# Shaping an antibody Fv against a CRS1/YhbY domain

The binder covers a surface of helices, strands and loops where exposed leucines and alanines lie among charged side chains. This surface belongs to the target, a CRS1/YhbY superfamily domain from Verrucomicrobiota.

Target sequence: MNLLSSKEKAELRGAAQRLKPAIHIGKNGLGEPVVLEIRKAFERDELIKIDFKAERPEIESMSLEIERKTQSQCVGGVGKKRSFHRKMPEPLAEG

Starting Fv: VH: QITLKESGPTLVKPTQTLTLTCTVSGFLLFSLKEHWIRQPPGKALEWLGVIWFIGSANYNAAFMSRLTITKDNSKNQVVLTMNNMDPVDTATYYCARLKNVQHEDDYWGQGTLVTVSS VL: DIQMTQSPSSLSASVGDRVTITCKASQDVRRYVAWYQQKPGKAPKLLIYDTKKLHTGVPDRFSGSGYGTDFTFTISSLQPEDIATYFCQQDFRLYFTFGQGTKLEIK

Modelled complex:
Amino acid sequence: MNLLSSKEKAELRGAAQRLKPAIHIGKNGLGEPVVLEIRKAFERDELIKIDFKAERPEIESMSLEIERKTQSQCVGGVGKKRSFHRKMPEPLAEG
Amino acid sequence: QITLKESGPTLVKPTQTLTLTCTVSGFLLFSLKEHWIRQPPGKALEWLGVIWFIGSANYNAAFMSRLTITKDNSKNQVVLTMNNMDPVDTATYYCARLKNVQHEDDYWGQGTLVTVSS
Amino acid sequence: DIQMTQSPSSLSASVGDRVTITCKASQDVRRYVAWYQQKPGKAPKLLIYDTKKLHTGVPDRFSGSGYGTDFTFTISSLQPEDIATYFCQQDFRLYFTFGQGTKLEIK
């Protein structure tokens, strides 16, 4: 997994401003069904915005766990929203 | 709401390189993620590729050897470059922003017909 | 890559008829299928996304169903303005494929 530069993270945060959240994490937090939902979201998009129903320390903790479990990088966010980037693997037609 | 408009040559000779520009305008633009799609006259739509927010691109495997998509966020432009044009590449070329769960609207340009002939 | 095969290639029906078009994906694409309407000389117009969700402003006579590899698009009561070519499209795994299209005519 290639680490994003500070410049790349800033571009992705900017792009995320106009996105609607793909996933809402509620009171029950980050369970395996939610992790699976995030993995499915990355099947269609390289940049996924998540809305959290939690306070900042818990959001930061869940963000680290999301990165690890979905092999993505948090690019930041505002308020209770964070966005995550994952680069798609090689094209299906040619290796 | 955004608007996309394709511009570039309408006639290209075989073996020449086609360069088309998609200019994106509208409310509260920030970063570009746009597709190129073409349609030969009377035939099906063919997806060519997409450029992602940080400038990486995915291409249709059938075209990737001669196709490049780039962008300039400061000019709100996405550029298609296709080398070694052939008469079979005659088509209407569209740029588009395709709807998904995070994007509310589906936007297509009007298209530009590119004819490849001697 | 993932191929989308539409049936039929062309279709003729009367106003008021129920029209059905099918699309078969060469691989599982989950629910990630859209349907487009294209009139001559115009860009395609999105009707349905994520198999069954109507795009804003699309009349409810249009509907879709399916999952995995087999998808269906339906016009419940055909109207004169529905003359067009219809395309299915998948967007699974960040690659995009259109079906070959179905030309719909009114008898």

All structures and outcomes here are computed predictions, unverified by experiment. Numbering is sequential along each chain. Binder residues carry VH or VL, and residues without a prefix belong to the target. Each mutant is made from the template, the best design so far.

## VH p.Phe53Val, VH p.Val101Pro and VL p.Phe92Asp

Where these changes are made, predicted affinity climbs. In CDR-H2, the smaller VH Val53 keeps Ala15 and a backbone hydrogen bond to Glu46, while trading packing on Leu47 for Leu12 and Glu46. VH Pro101 stays peripheral, and VL Asp92 gives up packing on Glu43. Their contributions cannot be separated, and all three enter the template.

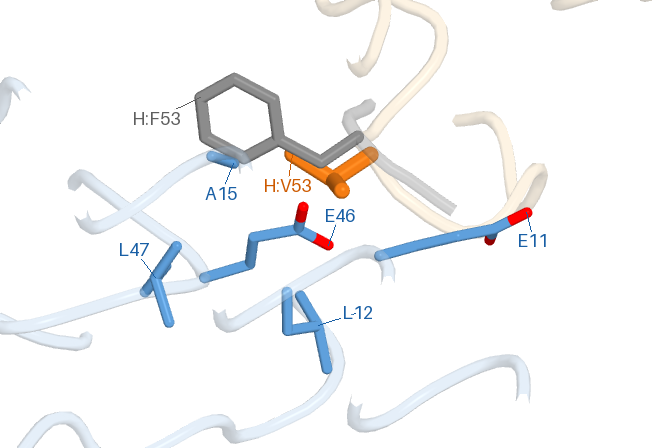
VH p.Phe53Val, with the old side chain gray and the new orange, beside target Leu12, Ala15, Glu46 and Leu47 in blue. Only one of the repeated predictions is pictured each time, with dashes for its possible hydrogen bonds; the discussion ignores those that don't recur across predictions.

## VH p.Gln102Val and VL p.Tyr32Lys

With this pair introduced, modelled affinity falls sharply. VH Gln102 in CDR-H3 hydrogen-bonds to Asp45 and the backbones of Lys20, Leu47 and Lys49; valine merely rests against Ala22 and Ala41. VL Lys32 pairs with Glu43 but brings positive charge near Arg44. Either change could be costly.

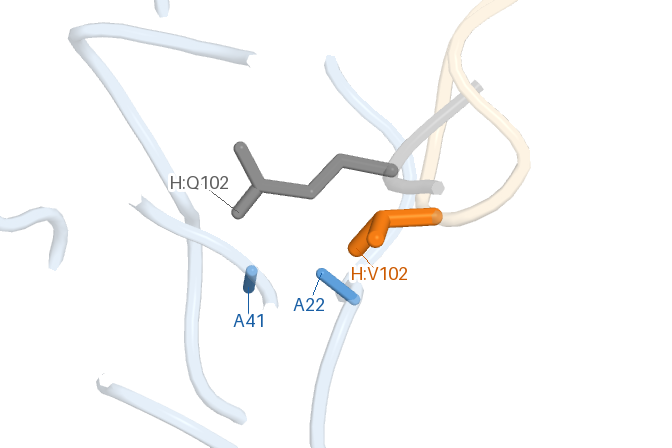
VH p.Gln102Val near Ala22 and Ala41, with the old binder laid onto the new pose.

## VH p.Ser31Phe, VH p.Trp52Asn and VH p.Val53Met

This mutant is predicted to bind far less tightly than the template. VH Trp52 spans Asp45, Glu46 and Met88, whereas asparagine engages only Glu46. New packing by VH Phe31 on Gly14 and Ala15, and by VH Met53 on Leu47, apparently cannot compensate.

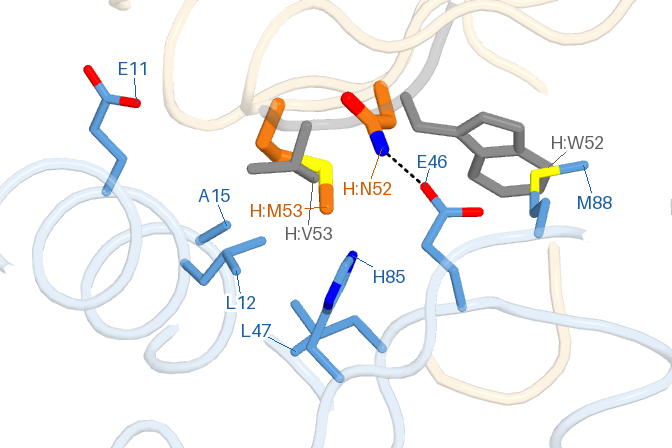
VH p.Val53Met and p.Trp52Asn near Leu12, Ala15, Glu46 and Met88.

## VH p.Ile54Glu and VL p.Arg30Thr

These changes yield a binder expected to grip much less firmly. VH Glu54 loses isoleucine's packing on Glu8 and Leu12 and sits near Glu46, which probably repels it. In CDR-L1, VL Thr30 forfeits a salt bridge to Glu43.

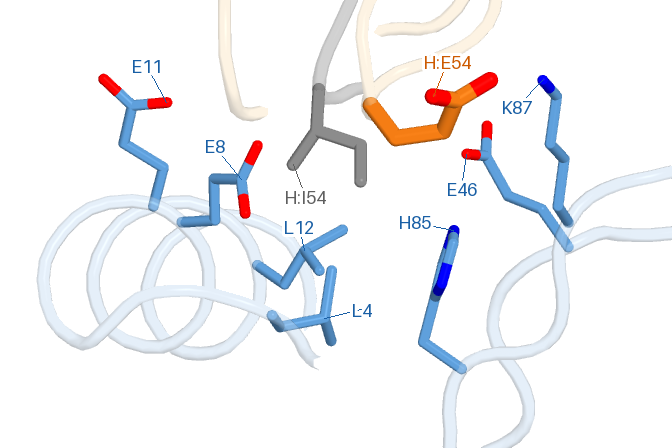
VH p.Ile54Glu among Glu8, Leu12, Glu46 and His85.

## VH p.Phe27Tyr, VH p.Tyr59Trp and VL p.Arg30Lys

Where these conservative changes are made, computed affinity slips. VH Tyr27 gains packing on Arg18, but VH Trp59 loses a faint contact with Pro91. VL Lys30 keeps arginine's charge without its bridge to Glu43, perhaps because lysine is shorter.

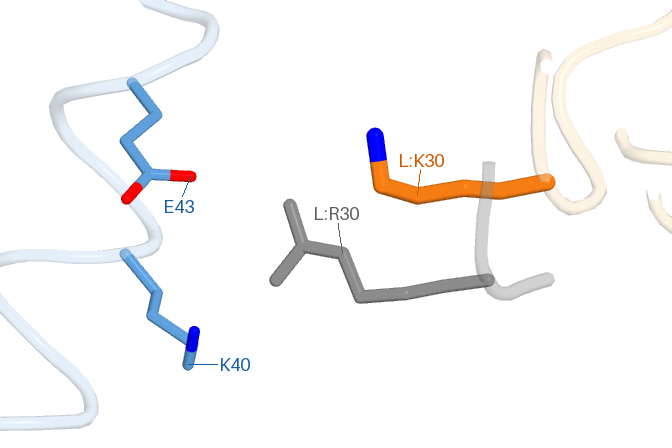
VL p.Arg30Lys near Lys40 and Glu43.

## VH p.Trp52Ser, VH p.Asn58Thr and VL p.Tyr32Val

With these introduced, predicted affinity falls. VH Ser52 only grazes Glu46, so the missing indole ring is a plausible cause. VH Thr58 exchanges a hydrogen bond to the Pro89 backbone for packing on Pro91, while VL Val32 still meets Arg44.

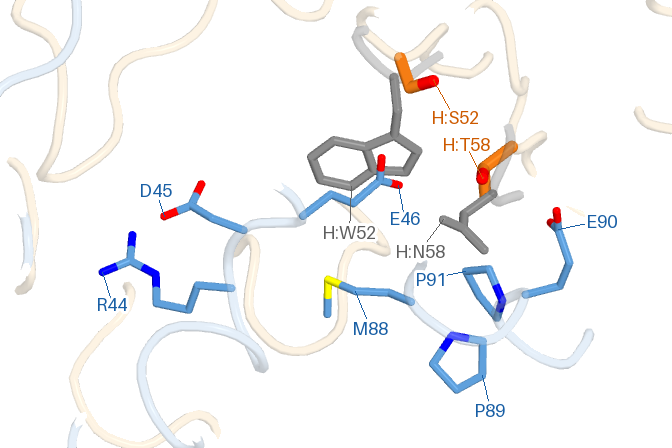
VH p.Trp52Ser and p.Asn58Thr near Glu46, Met88, Pro89 and Pro91.

## VH p.Leu28Glu and VH p.Asn58Ile

In the model, this mutant binds less tightly than the template. VH Glu28 in CDR-H1 keeps its packing on Arg18 and adds a salt bridge, while VH Ile58 swaps the Pro89 hydrogen bond for contact with Pro91. These contacts do not clearly explain the decline.

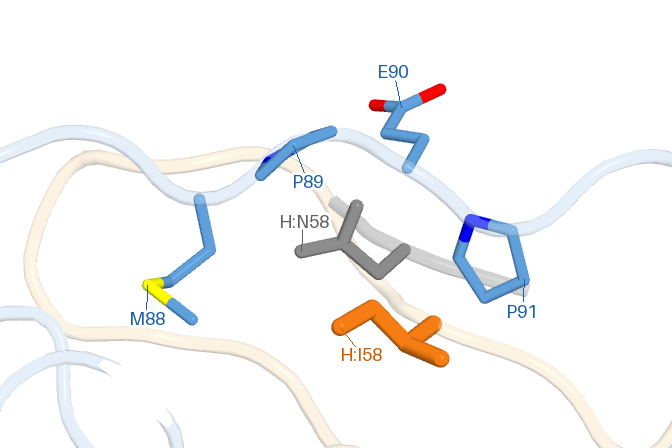
VH p.Asn58Ile beside Met88, Pro89, Glu90 and Pro91.

## VH p.Ile54Arg, VH p.Asn58Tyr and VH p.Gln102Leu

This combination yields a far weaker predicted grip. VH Arg54 bridges to Glu8, and VH Tyr58 hydrogen-bonds to Glu46 and the Met88 backbone. However, VH Leu102 cannot make glutamine's side-chain hydrogen bonds, and VH Glu104 loses its bridge to Lys20. The CDR-H3 losses may outweigh the CDR-H2 gains.

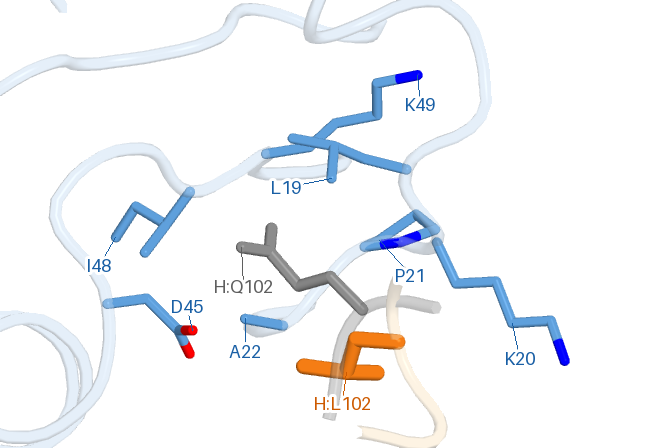
VH p.Gln102Leu among Lys20, Ala22, Asp45 and Lys49.

## VH p.His103Ile and VL p.Asp91Trp

Where both changes are made, modelled affinity climbs. In CDR-L3, VL Trp91 lies against Arg44, replacing a salt bridge and a backbone hydrogen bond. Aromatic rings suit arginine's flat, charged group, which may explain the gain, although VH Ile103 also draws back from Leu19. Both changes join the template.

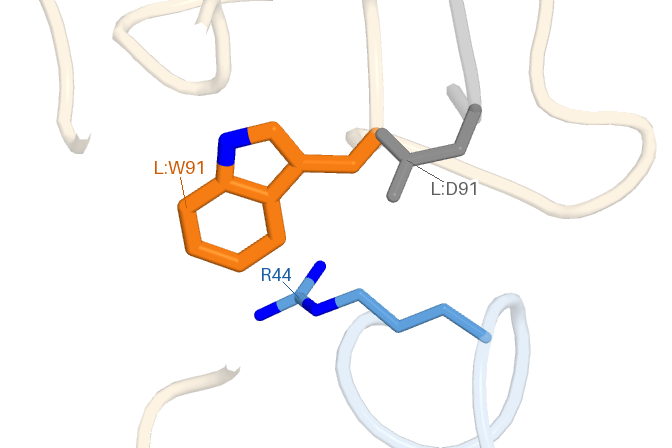
VL p.Asp91Trp beside Arg44.

## VH p.Ser56Glu, VH p.Gln102Leu and VL p.Arg30Gln

With these introduced, computed affinity falls steeply. VH Glu56 trades a hydrogen bond to Glu46 for a bridge to Lys87, and VL Gln30 leaves Lys40. VH Leu102 rests on Ala22 and Asp45 without bonding to the target backbone, again suggesting that packing cannot replace glutamine's polar network.

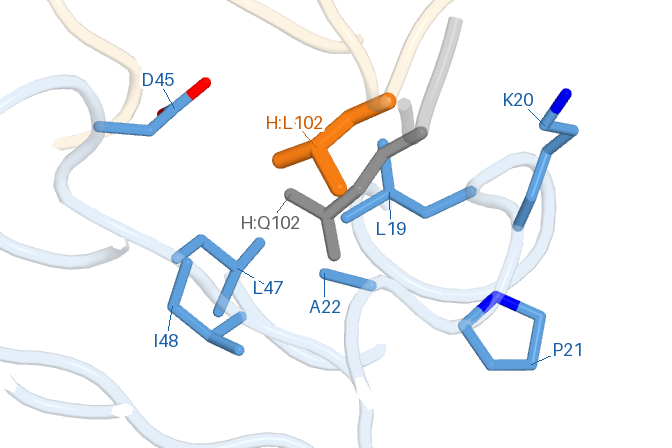
VH p.Gln102Leu near Lys20, Ala22, Asp45 and Leu47.

## VH p.Ser31Tyr, VL p.Leu94Arg and VL p.Tyr95Val

This mutant is expected to bind less tightly than the template. VH Tyr31 covers Glu11, Gly14 and Ala15, and VL Arg94 adds packing on Glu43 and Arg44. Yet VL Val95 loses Pro91, and VH Val53 and VH Ile54 lose Glu11, so the added bulk may displace useful contacts.

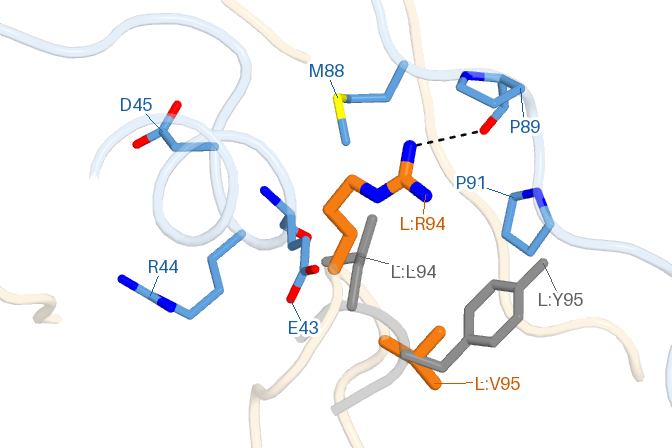
VL p.Leu94Arg and p.Tyr95Val near Glu43, Arg44, Met88 and Pro91.

## VH p.Ile54Gln, VH p.Asn58Thr and VH p.Ile103Ala

These changes yield a binder predicted to grip far less firmly. In the template, VH Ile54 covers Glu8, Glu11 and Leu12, VH Asn58 meets Met88 and Pro89, and VH Ile103 grazes Leu19. The mutant cannot be placed reliably on the target, so its contacts offer no explanation.

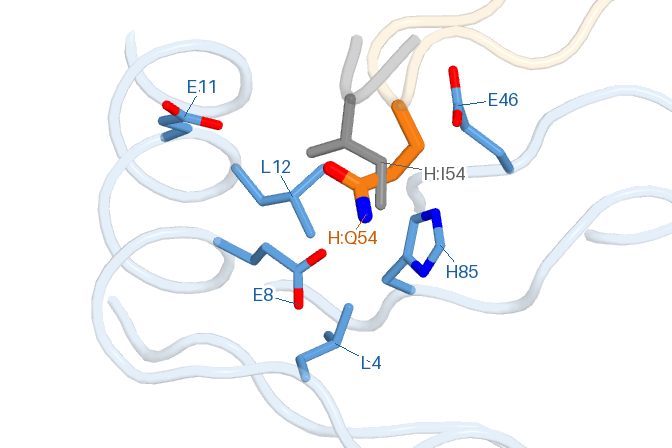
VH p.Ile54Gln with Glu8, Glu11 and Leu12.

## VH p.Phe30Leu, VH p.Trp52Asn and VL p.Asp92Arg

Where these are made, predicted affinity drops sharply. VH Asn52 hydrogen-bonds to Glu46 but surrenders tryptophan's broad packing, probably the main cost. VH Leu30 loses a marginal contact with Gly14, and VL Arg92 replaces a backbone hydrogen bond to Arg44 with a bridge to Glu43.

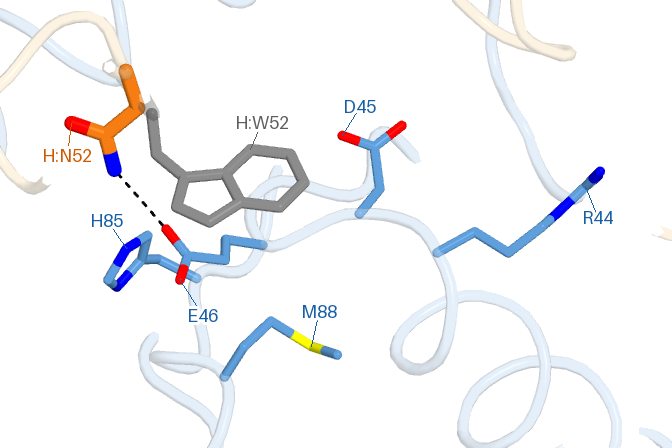
VH p.Trp52Asn near Asp45, Glu46 and Met88.

## VH p.Phe30Pro, VH p.Ile54Leu and VH p.Asn58Thr

With this set introduced, modelled affinity rises. VH Pro30 settles against Glu11, VH Leu54 retains Glu8, Glu11 and Leu12, and the unchanged VH Leu32 gains Leu19. VH Thr58 drops the Pro89 hydrogen bond, which thus appears dispensable. A better fit along the target helix may be responsible, and all three changes are carried forward.

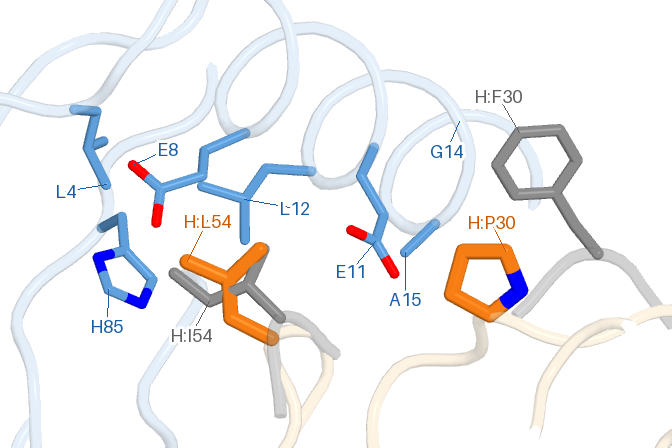
VH p.Ile54Leu and p.Phe30Pro near Glu8, Glu11, Leu12 and Gly14.

## VH p.Thr58Ser, VH p.Glu104Asp and VL p.Arg93Ser

By prediction, this mutant may well bind about as tightly as the template. The shorter VH Asp104 preserves the bridge to Lys20, while VH Ser58 and VL Ser93 remain peripheral, brushing Met88 and Arg44 respectively. The template is unchanged.

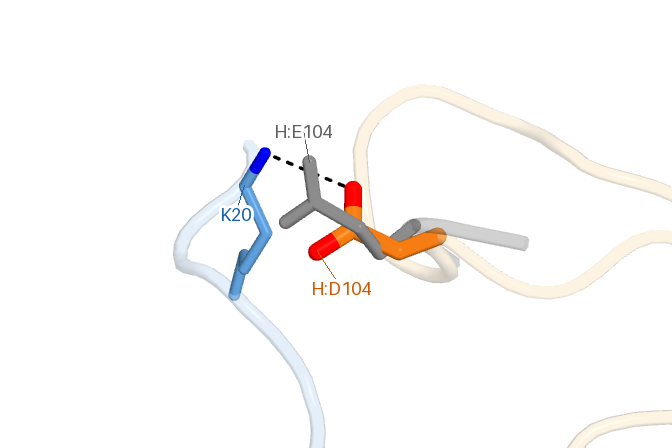
VH p.Glu104Asp beside Lys20.

## VH p.Leu32Tyr, VH p.Val53Leu and VH p.Ser56Asp

These changes yield a weaker computed grip. VH Tyr32 abandons Leu19 and Leu47 for Arg18, and VH Leu53 gains Glu46 and Leu47 but loses Glu11. VH Asp56 meets Lys87 while approaching Glu46. Lost hydrophobic packing and charge repulsion are both plausible causes.

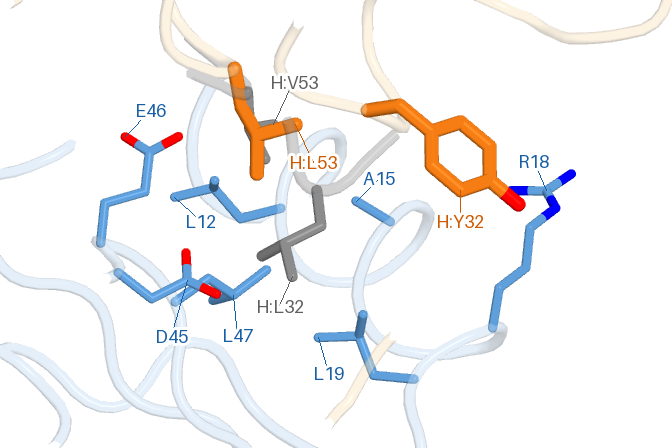
VH p.Val53Leu and p.Leu32Tyr near Leu12, Arg18, Leu19 and Leu47.

## VH p.Trp52Arg, VH p.Val53Ile and VH p.Glu104Asp

Where these are made, predicted affinity plunges. The pose shifts, and VH Arg52 bridges to Glu46 and Glu90 but leaves Asp45 and Met88. VH Ile53 loses Glu11, and VH Asp104 scarcely reaches Lys20. Complementary charge seems a poor substitute for tryptophan's shape.

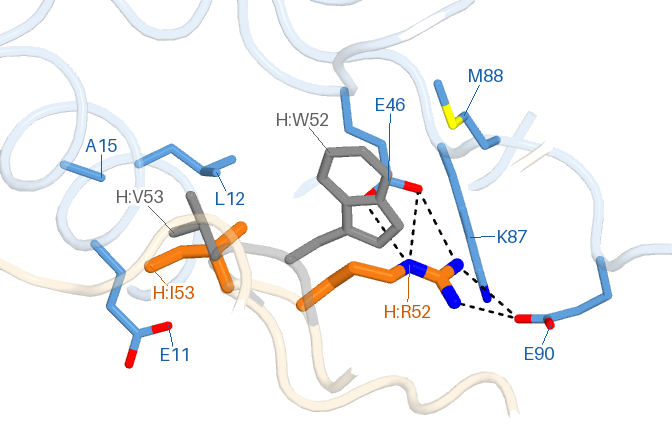
VH p.Trp52Arg and p.Val53Ile near Leu12, Glu46, Met88 and Glu90.

## What the target wants from a binder

The best design is the last template: VH: QITLKESGPTLVKPTQTLTLTCTVSGFLLPSLKEHWIRQPPGKALEWLGVIWVLGSATYNAAFMSRLTITKDNSKNQVVLTMNNMDPVDTATYYCARLKNPQIEDDYWGQGTLVTVSS VL: DIQMTQSPSSLSASVGDRVTITCKASQDVRRYVAWYQQKPGKAPKLLIYDTKKLHTGVPDRFSGSGYGTDFTFTISSLQPEDIATYFCQQWDRLYFTFGQGTKLEIK

It carries VH p.Phe30Pro, p.Phe53Val, p.Ile54Leu, p.Asn58Thr, p.Val101Pro and p.His103Ile, with VL p.Asp91Trp and p.Phe92Asp. Its interface is modelled confidently, and it is predicted to bind far better than the starting Fv.

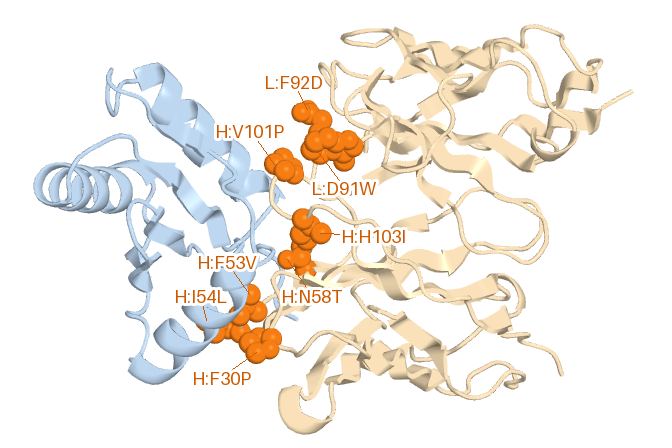
The final complex, with the target pale blue, the binder pale orange and side chains that differ from the start as orange spheres.

Because every mutant combines changes, preferences at single positions are inferences. The predictions most consistently favor VH Gln102, whose amide bonds to the Leu47 and Lys49 backbone, and VH Trp52, whose ring spans Asp45, Glu46 and Met88. Every mutant replacing either fares worse.

Along the helix from Glu8 to Ala15, they favor nonpolar VH Pro30, VH Val53 and VH Leu54, with VH Leu32 covering nearby Leu19 and Leu47. Aromatic VL Trp91 suits Arg44, while VH Lys33 and an acidic residue at VH position 104 supply salt bridges to Asp45 and Lys20.

The predictions disfavor acidic side chains near Glu46, bulky rings at VH positions 31 and 32, and new salt bridges gained at the expense of central packing or hydrogen bonds.